# Remodelling the CDR contacts of a nanobody against a dynein light chain

The target was a dynein light chain from Panagrolaimomorpha, and the binder was a nanobody (VHH).

Target sequence: MKALTSPTLSSSSTSSTTINDDSIEPRITIKTVETENQKLLYAQQIIRELILSGKREEKDVAAKLKQSFDKTFGGTWHCIVGTSFGANLTHLENSFLYFYVENFAVMIFKCV

Starting nanobody, numbered sequentially along the chain rather than by an antibody scheme: EVQLVESGGGLVQAGGSLRLSCVASGINISGKLLAWYRQPPGNERDWVATIISGLTLYADSVKGRFTVSRDNAKNTLYLQMNSLEPEDTATYYCWDFLNDIWGQGTLVTVSS

Predicted structure:
């Protein structure tokens, strides 16, 4: 097994990027997943790529996640990204993911 | 700056095989999210396959017949297409998720 990209993750806040090889993967905390695991892994990899590229604005991350889910899985997906929010929504079966990446909450879902 | 160039398309009979190539410049593709899409004549672009880090995903219509891969040393994305059907006739595009850049496409025509 080889460590592939140890593209260094930013562990310091501000602008990303000035990091050592000490933190290769962002911390992810799963809250609720009502979809197949493949979509969860996909979302996590997308966010990893966005963070490593320096794209960190919450609205921009949400837009890219939605774009990718729409293009890849079809239908109309929605995405919320933020450090603190409440949500009350009804979603379709097997179409809800909620997890944290570092201190960002990420919610992805489909409605009617 | 970032450029993607597809090649390898052509005319092939049903049941045949082709390998498409997408050569990237201006980015290092290692670990990045890249995808193949196809646009049948007169239709929208449809997702075919995605590769990111250690994950590959395929549309149901191509599972078991198509394989996406990359050669980091050549900075090239591949699509191996086996057991081709007339319904696979399309212009095939590679897509760079992060920069939202498309190649110009390569035409695949599958004759019955």
């Amino acid at each position: 097994m080889k460590a592939l990209t140890s593209p260094t993750l930013s562990s310091s806040s501000t602008s990303s990027t000035t990091i050592n090889d000490d933190s290769i993967e962002p911390r992810i905390t799963i809250k609720t997943v009502e979809t197949e695991n493949q979509k969860l892994l996909y979302a996590q990899q997308i966010i990893r790529e966005l963070i490593l590229s320096g794209k960190r604005e919450e609205k921009d991350v949400a837009a890219k996640l939605k774009q990718s889910f729409d293009k890849t899985f079809g239908g109309t997906w929605h995405c919320i990204v933020g450090t603190s929010f409440g949500a009350n929504l009804t979603h379709l079966e097997n179409s809800f993911l909620y997890f944290y990446v570092e201190n960002f909450a990420v919610m992805i879902f489909k409605c009617v | 700056e970032v450029q993607l160039v597809e090649s390898g398309g052509g005319l092939v009979q049903a049941g045949g095989s082709l390998r498409l190539s997408c050569v990237a410049s201006g980015i290092n593709i290692s670990g990045k999210l890249l995808a193949w899409y196809r646009q049948p004549p007169g239709n929208e672009r449809d997702w075919v396959a995605t590769i990111i880090s250690g994950l590959t995903l395929y549309a149901d219509s191509v599972k078991g017949r198509f394989t996406v891969s990359r050669d980091n040393a050549k900075n090239t994305l591949y699509l191996q297409m086996n057991s081709l059907e007339p319904e696979d006739t399309a212009t095939y595009y590679c897509w760079d998720f992060l920069n939202d850049i498309w190649g110009q496409g390569t035409l695949v025509t599958v004759s019955s």

The structures and effects described here are all computed, being what a structure prediction model expects, and real binding may differ.

## CDR2 beside Q45

The first mutant carried I52->T + S53->R, two neighbouring swaps in CDR2. In the starting design, the binder's I52 lay against the target's Q45, while S53 only grazed that same residue. The pair brought a predicted gain and became the working design. T52 kept the contact with Q45, R53 made only light contact with Q45 and L52, and the binder's F97 in CDR3 now also touched E49. These changes are small, and the contacts do not fully explain the gain, although a polar threonine is a reasonable neighbour for the polar Q45.

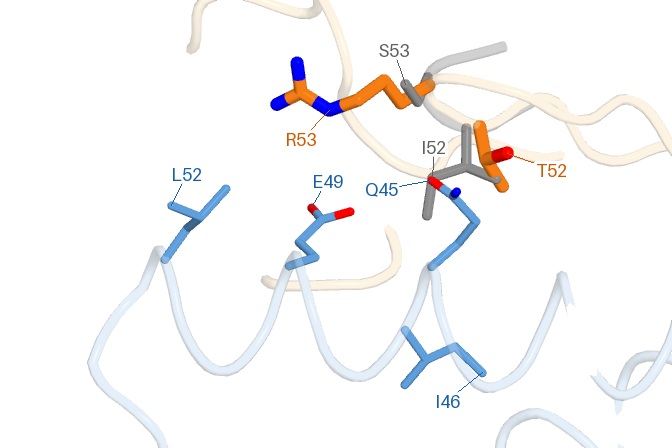
Close-up of I52->T + S53->R near the target's Q45, I46, E49 and L52, with the old side chains in gray, the new ones in orange and the target's residues in blue. Dashes in these pictures mark polar contacts in a single prediction; some don't hold up in repeat predictions, and the text doesn't count them.

## The CDR3 leucine and its neighbours

The next mutant combined T52->V in CDR2 with L98->D in CDR3. In the working design, T52 rested on the target's Q45, and L98 sat against S53 and K55. Computed binding went down, and the working design was kept. V52 held on to Q45 and added E49, but D98 placed a negative charge close to the target's negative E49. The binder's K32 lost its contact with E49, and L33 lost its backbone hydrogen bond there. Repulsion between the two acids is a likely contributor, though the valine was not tested apart from it.

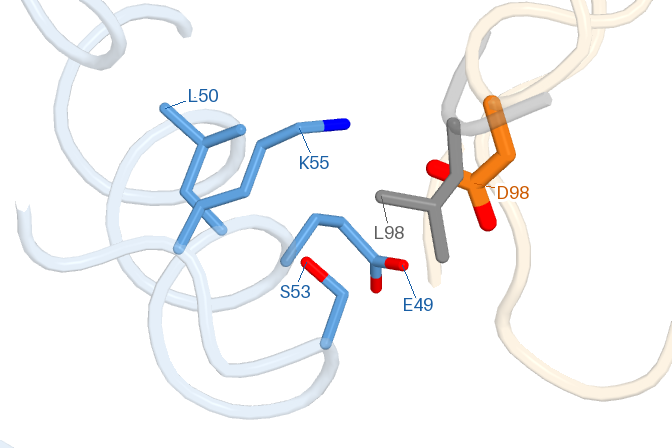
Close-up of L98->D with the target's E49, L50, S53 and K55.

L33->E + T52->S followed. L33, in CDR1, touched the target's Y42 and I46 and made a backbone hydrogen bond to E49; T52 still lay on Q45. This mutant came out behind in the prediction and was not carried forward. E33 formed a hydrogen bond to Y42 and kept the backbone bond to E49, and R53 gained a salt bridge with the target's E25. Against that, S52 had little left of the Q45 contact, and E33 brought its negative charge near E49. That like-charge approach may have outweighed the new polar contacts.

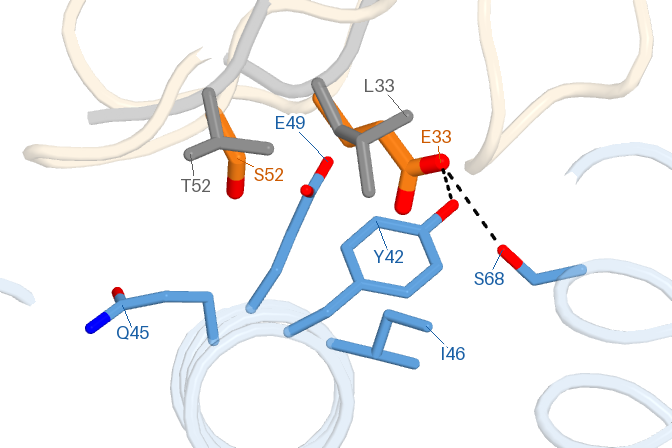
Close-up of L33->E + T52->S with the target's Y42, Q45, I46, E49 and S68.

In L98->I + D100->N, both swaps fell in CDR3. L98 was again in contact with S53 and K55 of the target, and D100 made slight contact with K64 and K71. The calculation disfavored the pair, leaving the working design unchanged. I98 moved onto E49 and L50 and made backbone hydrogen bonds to K55 and K64, and R53 again paired with E25. N100, however, had no steady contact with the target, K32 lost E49, and F97 lost both E49 and L50. The loss of a negative charge near two lysines is one plausible reason.

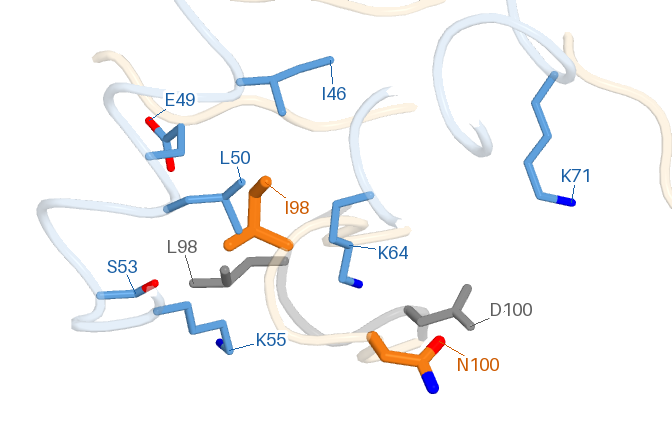
Close-up of L98->I + D100->N with the target's I46, E49, L50, S53, K55, K64 and K71.

The mutant R53->Q + L98->Y altered one residue in each of CDR2 and CDR3. R53 had made only light contact with the target's Q45 and L52, and L98 had sat on S53 and K55. The pair was predicted to be harmless, level with the working design, which stayed in place. Q53 now lay against R48, and the binder's G54 gained a backbone hydrogen bond to Q45. Y98 kept S53 and K55, added L50, and made a backbone hydrogen bond to K64. Tyrosine is large and partly greasy, which may be why it could stand in for leucine here.

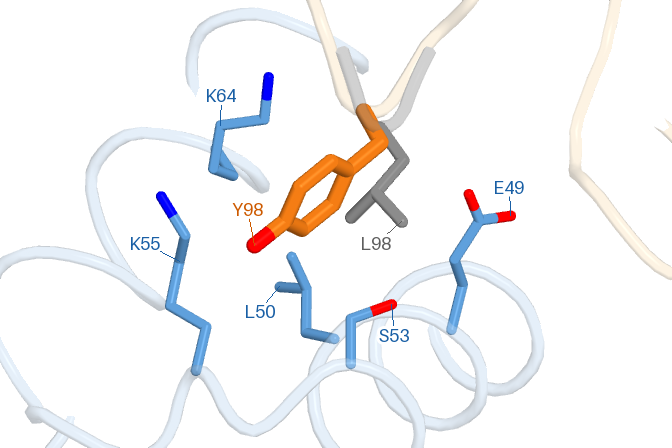
Close-up of L98->Y with the target's E49, L50, S53, K55 and K64.

L98->A + D100->V returned to the same two CDR3 positions, where L98 touched S53 and K55 and D100 lay near K64 and K71. The result was a large predicted loss, and the working design was retained. The model no longer placed the binder with any certainty, so no new contacts can be described. Alanine offers much less greasy surface than leucine, and valine has no charge to offer the lysines; either change, or both, could have mattered.

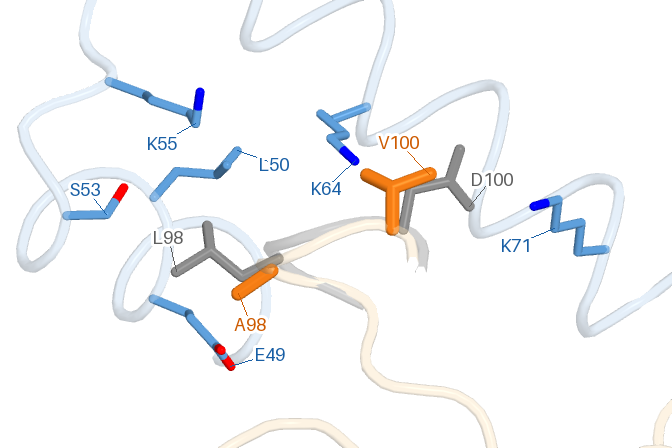
Close-up of L98->A + D100->V, laid onto the earlier design's pose, with the target's E49, L50, S53, K55, K64 and K71.

## CDR1 and CDR3 around E49

L33->N + F97->H put polar side chains in place of two greasy ones. L33 had contacted the target's Y42 and I46, with a backbone hydrogen bond to E49. F97 had covered I46, E49, L50, K64 and S68, with a backbone hydrogen bond to K64. The mutant came out ahead in the prediction and became the working design. The side chain of N33 formed hydrogen bonds to E49 and to the backbone of Q45, while its own backbone bond to E49 remained. H97 bonded to E49 and S68 and stayed against I46 and K64. T50 and T52 now touched Y42, and R53 paired with E25, although K32 lost its E49 contact. The gain probably reflects how well polar side chains suit the polar E49 and S68.

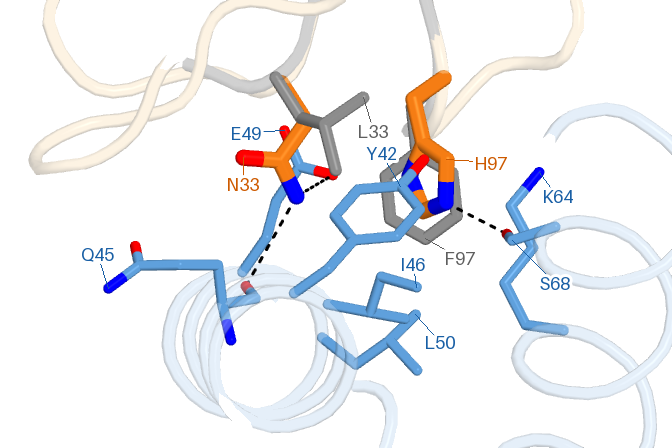
Close-up of L33->N + F97->H with the target's Y42, Q45, I46, E49, L50, K64 and S68.

With S30->G + T52->I, position 52 was changed again, now with T52 lying on the target's Y42 and Q45. S30 had no steady contact with the target. Computed binding went down sharply, so threonine stayed at position 52. I52 kept Y42 and Q45 and reached I46 as well, yet N33 lost its side-chain hydrogen bonds to E49 and the Q45 backbone. The contacts do not show how much of the loss belonged to either swap.

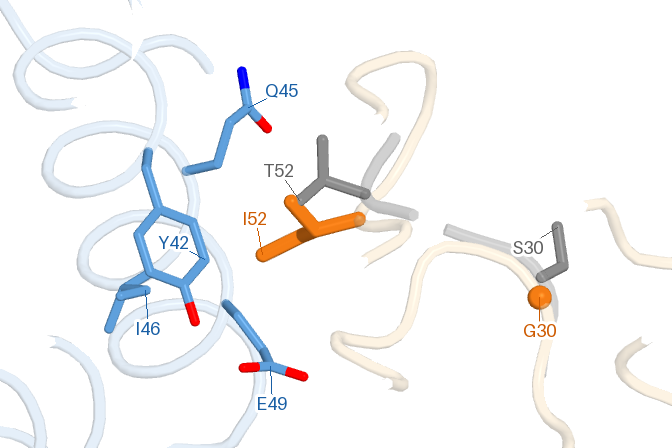
Close-up of S30->G + T52->I with the target's Y42, Q45, I46 and E49.

K32->R + T52->I paired the same isoleucine with a different CDR1 swap. K32 had been only lightly in contact with the target's E49, and T52 still rested on Y42 and Q45. This too was a predicted loss, and neither swap was kept. R32 formed a salt bridge with E49, and I52 again added I46, but N33 once more lost its side-chain hydrogen bonds to E49 and the Q45 backbone. The new charge pair evidently did not make up the difference, and the contacts alone do not settle why.

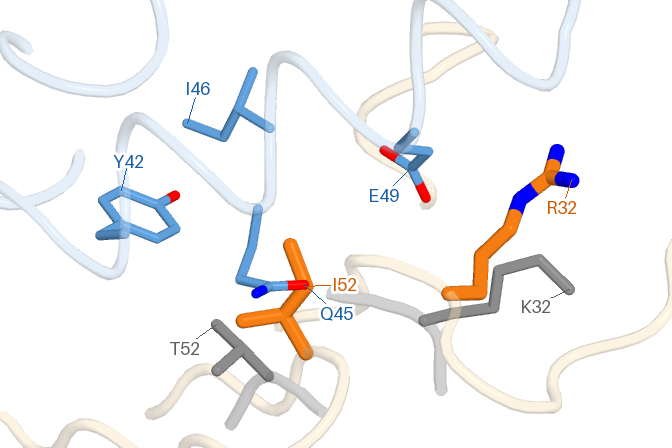
Close-up of K32->R + T52->I with the target's Y42, Q45, I46 and E49.

## The CDR2 leucines and the K71 contact

G31->A + L55->A added a methyl group in CDR1 and removed most of a side chain in CDR2. G31 lay close to the target's R48 with little real contact, whereas L55 covered L41 and Y42. The pair was predicted to be very harmful, and the working design stood. A31 sat much as the glycine had, but A55 had no steady contact with the target, and T52 lost Y42. N33 gained a contact with Q45. The likeliest reason is that alanine was too small to fill leucine's place against L41 and Y42, though the share due to A31 is unknown.

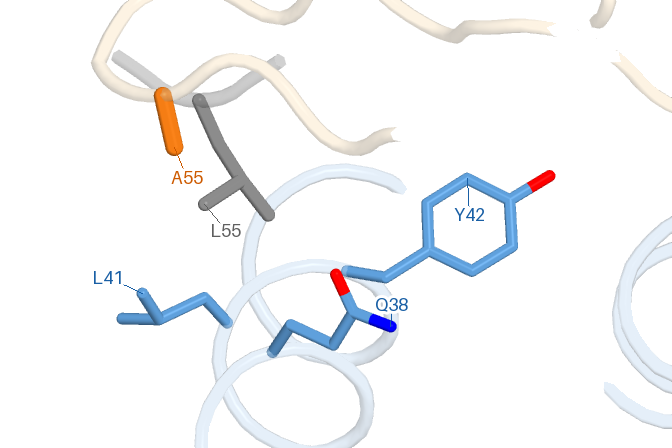
Close-up of L55->A with the target's Q38, L41 and Y42.

L57->I + W95->N changed one greasy residue in CDR2 and another in CDR3. L57 lay against the target's Q38 and Y42, and W95 against K71. The mutant was disfavored by the calculation and set aside. I57 kept its two contacts and gained F73, but N95 no longer reached the target, and the whole pose shifted. Y37 lost K71, and H97 exchanged its hydrogen bond to E49 for one to Y42 and let go of I46. K32 now paired with E49, while D96 brought a like charge near it. Asparagine is short and polar, so it probably could not replace tryptophan's broad contact with K71.

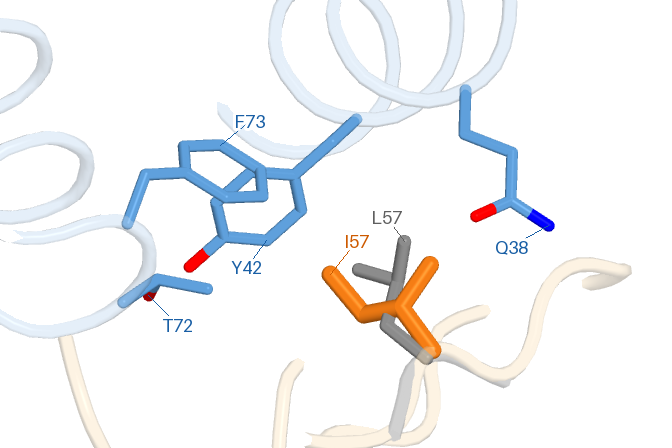
Close-up of L57->I with the target's Q38, Y42, T72 and F73.

In K32->P + T50->I, the CDR1 lysine that sat lightly by the target's E49 and the CDR2 threonine that touched Y42 were both replaced. A large predicted loss followed, and the working design remained as it was. The binder was no longer confidently placed, so the contacts offer no explanation. Proline removes the lysine's positive charge next to E49, which may have contributed, but the isoleucine cannot be excluded.

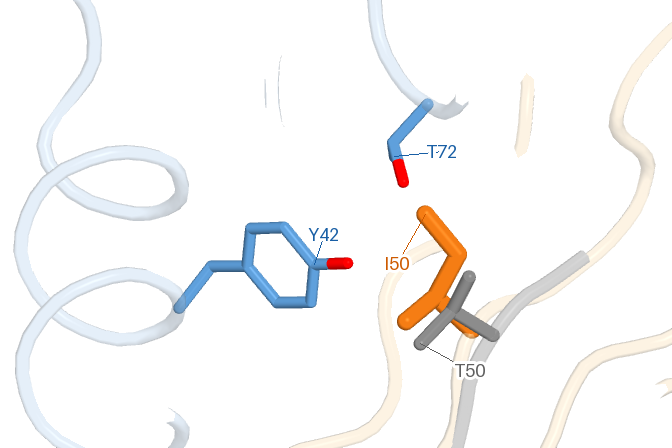
Close-up of T50->I with the target's Y42 and T72.

T52->I + W95->M was built on the same working design, in which T52 lay on the target's Y42 and Q45 and W95 on K71. It was predicted to be helpful and became the working design. I52 kept its contacts and added I46, while M95 stayed on K71. K32 touched E49 again, and N33 gave up its side-chain bonds to E49 and the Q45 backbone for a hydrogen bond to Y42. A greasy isoleucine suits I46, but the same swap had come out behind in two other pairs, so its benefit may depend on what accompanies it.

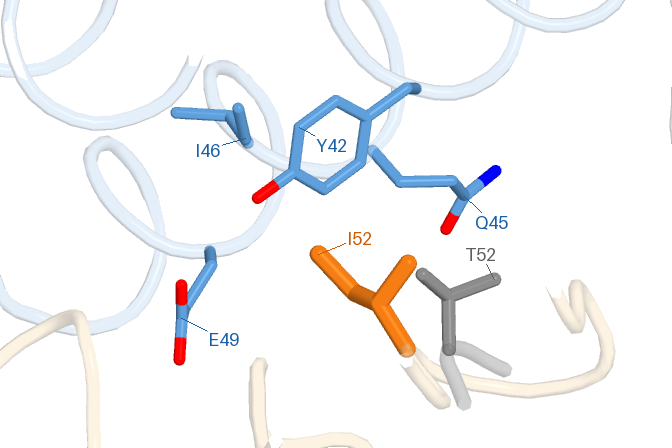
Close-up of T52->I with the target's Y42, Q45, I46 and E49.

## From Y42 to K64

I52->A + D100->S trimmed the new isoleucine, which lay on the target's Y42, Q45 and I46, and replaced the aspartate that now formed a salt bridge with K64. Computed binding fell a long way, and both original residues stayed. The predicted placement broke down, leaving no contacts to compare. The mutant gave up greasy surface at one position and a charge at the other, and either loss might account for the result.

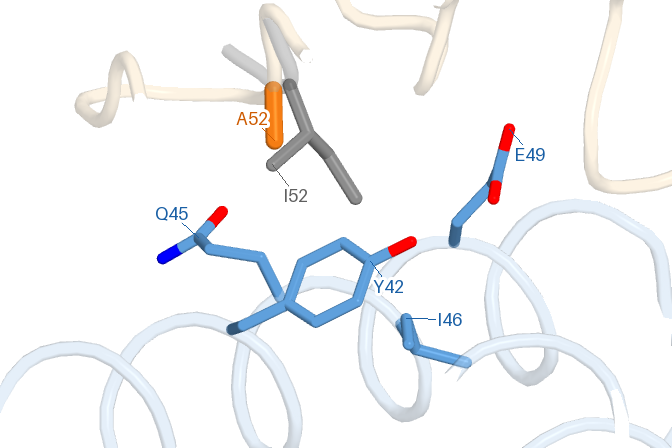
Close-up of I52->A, laid onto the earlier design's pose, with the target's Y42, Q45, I46 and E49.

The next mutant was N33->T + L98->R. N33 contacted the target's Y42 with a hydrogen bond and made a backbone hydrogen bond to E49; L98 touched E49 and made a backbone hydrogen bond to K64. The calculation strongly disfavored the pair, and the working design was kept. Again the model gave no dependable placement. R98 would bring a positive charge into a region that holds the target's K55 and K64, which may have hurt, but the threonine's part remains open.

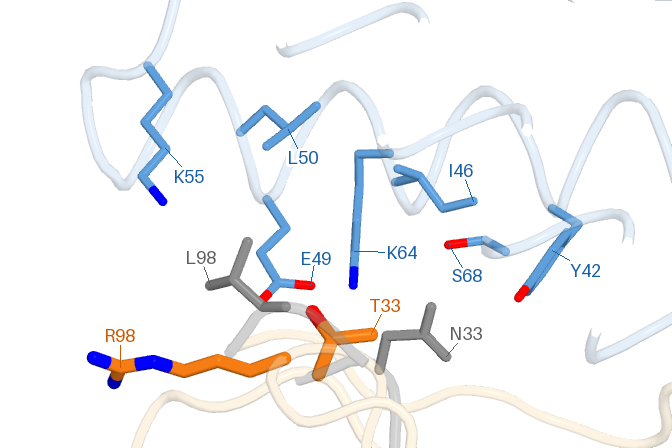
Close-up of N33->T + L98->R with the target's Y42, I46, E49, L50, K55, K64 and S68.

N33->D + D100->S replaced the same asparagine, with its contacts to the target's Y42 and E49, and the aspartate paired with K64. It was predicted to be far worse than the working design and was not adopted. No reliable pose emerged. An aspartate at position 33 would add negative charge near E49, while serine at position 100 would take away the charge that faced K64, so the two swaps offer separate possible reasons.

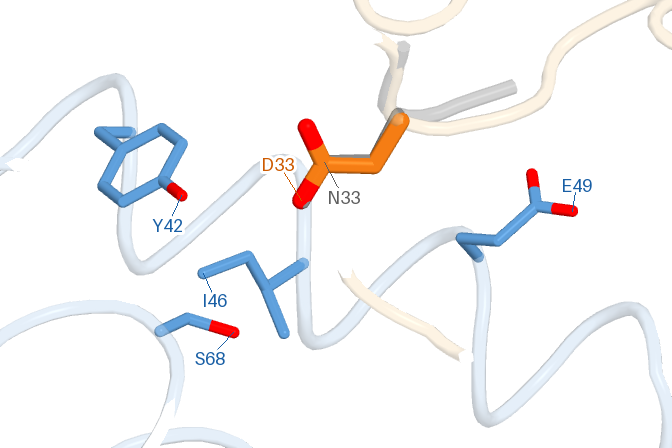
Close-up of N33->D with the target's Y42, I46, E49 and S68.

K32->R + T56->N made two mild changes. K32 lay against the target's E49, and T56 came only marginally near Q38. The prediction showed no real difference, and the working design was left alone. R32 kept the E49 contact and formed a salt bridge with it, and N56 sat much as the threonine had. R53 gained a hydrogen bond to Q45, and L98 a contact with K55. Lysine and arginine carry the same charge, which probably explains why the exchange was tolerated.

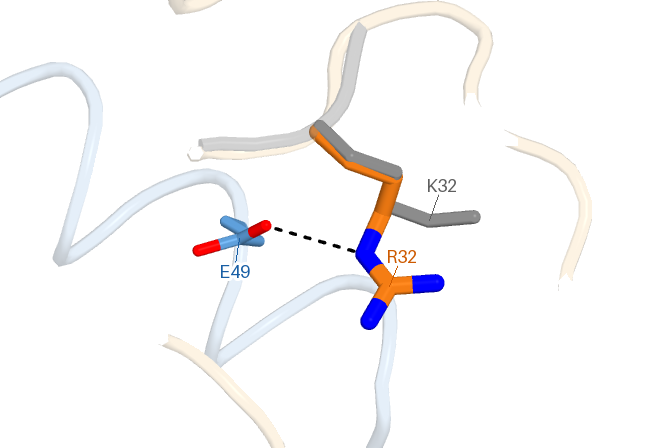
Close-up of K32->R with the target's E49.

N33->A + L98->F removed a polar side chain from CDR1 and enlarged a greasy one in CDR3. N33 was bonded to the target's Y42 and, through its backbone, to E49; L98 lay on E49, with a backbone bond to K64. The outcome was a large predicted loss, and the working design was unchanged. A33 had no steady contact left. F98 spread over I46, E49, L50 and K64, H97 bonded to Y42 and S68, and D100 paired with K71, but K32 lost E49, and T50 and I52 both lost Y42. Alanine cannot form the side-chain hydrogen bond that asparagine offered, a probable part of the loss.

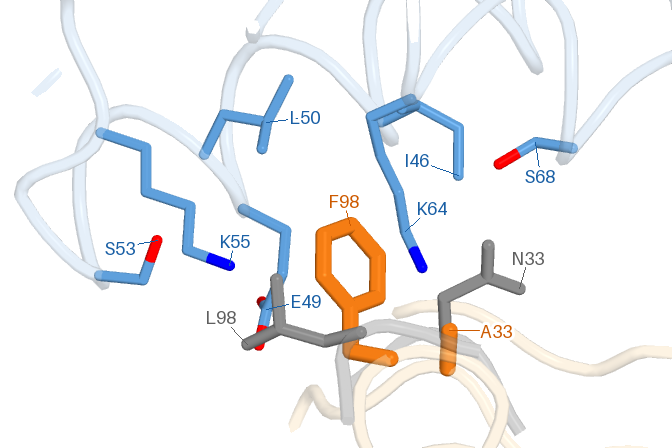
Close-up of N33->A + L98->F with the target's I46, E49, L50, S53, K55, K64 and S68.

## The final complex

The best design overall was the one that carried T52->I + W95->M. It differed from the starting nanobody by L33->N, S53->R, W95->M and F97->H, with position 52 back to its original isoleucine. It was predicted to be far better than the start, with a confidently placed interface.

Final nanobody sequence: EVQLVESGGGLVQAGGSLRLSCVASGINISGKNLAWYRQPPGNERDWVATIIRGLTLYADSVKGRFTVSRDNAKNTLYLQMNSLEPEDTATYYCMDHLNDIWGQGTLVTVSS

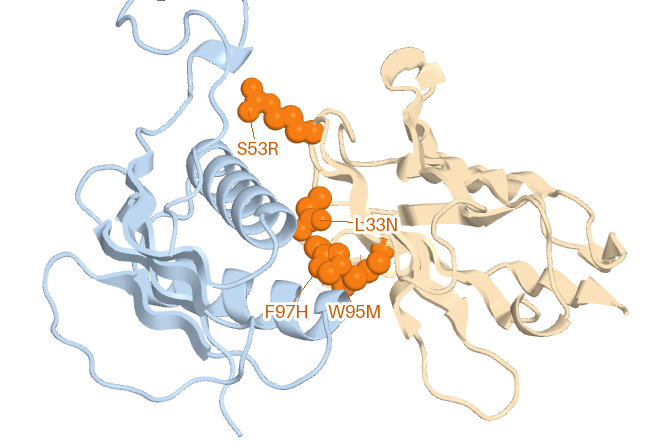
The whole final complex, with the target in pale blue, the binder in pale orange and the side chains that differ from the start as orange spheres.

## What this target wants from a binder

Every mutant carried two swaps, so these lessons are what the predictions favor, not proven effects of single residues. The target's Y42 anchored CDR2, and the predictions favor greasy side chains around it: L55 against L41 and Y42, L57 against Q38, Y42 and F73, and I52 against Y42, Q45 and I46. Cutting position 55 or 52 back to alanine accompanied large losses. Position 52 also accepted threonine in earlier working designs, so its best residue depends on its surroundings.

Position 33 favored asparagine, which can bond to Y42 or E49; glutamate, threonine, aspartate and alanine there all came out behind in their pairs. Position 32 favored a positive charge facing E49, with lysine and arginine about equal in the final setting, although arginine came out behind in an earlier pair. Arginine at position 53 was well placed in the final model to pair with the target's D22 and E25, yet glutamine held level in one earlier pair.

In CDR3, position 95 favored a large greasy side chain over K71, supplied by tryptophan or methionine but not asparagine. H97 entered together with N33, so its own share is unknown; in the final model it touched K71 and made a backbone bond to K64. Leucine remained the safest choice at position 98, where only tyrosine kept pace, and aspartate did at position 100, where it faced K64 and where asparagine, valine and serine all appeared in losing pairs. The clearest things to avoid are extra negative charge near E49, loss of the charge facing K64, and small side chains where CDR2 covers Y42.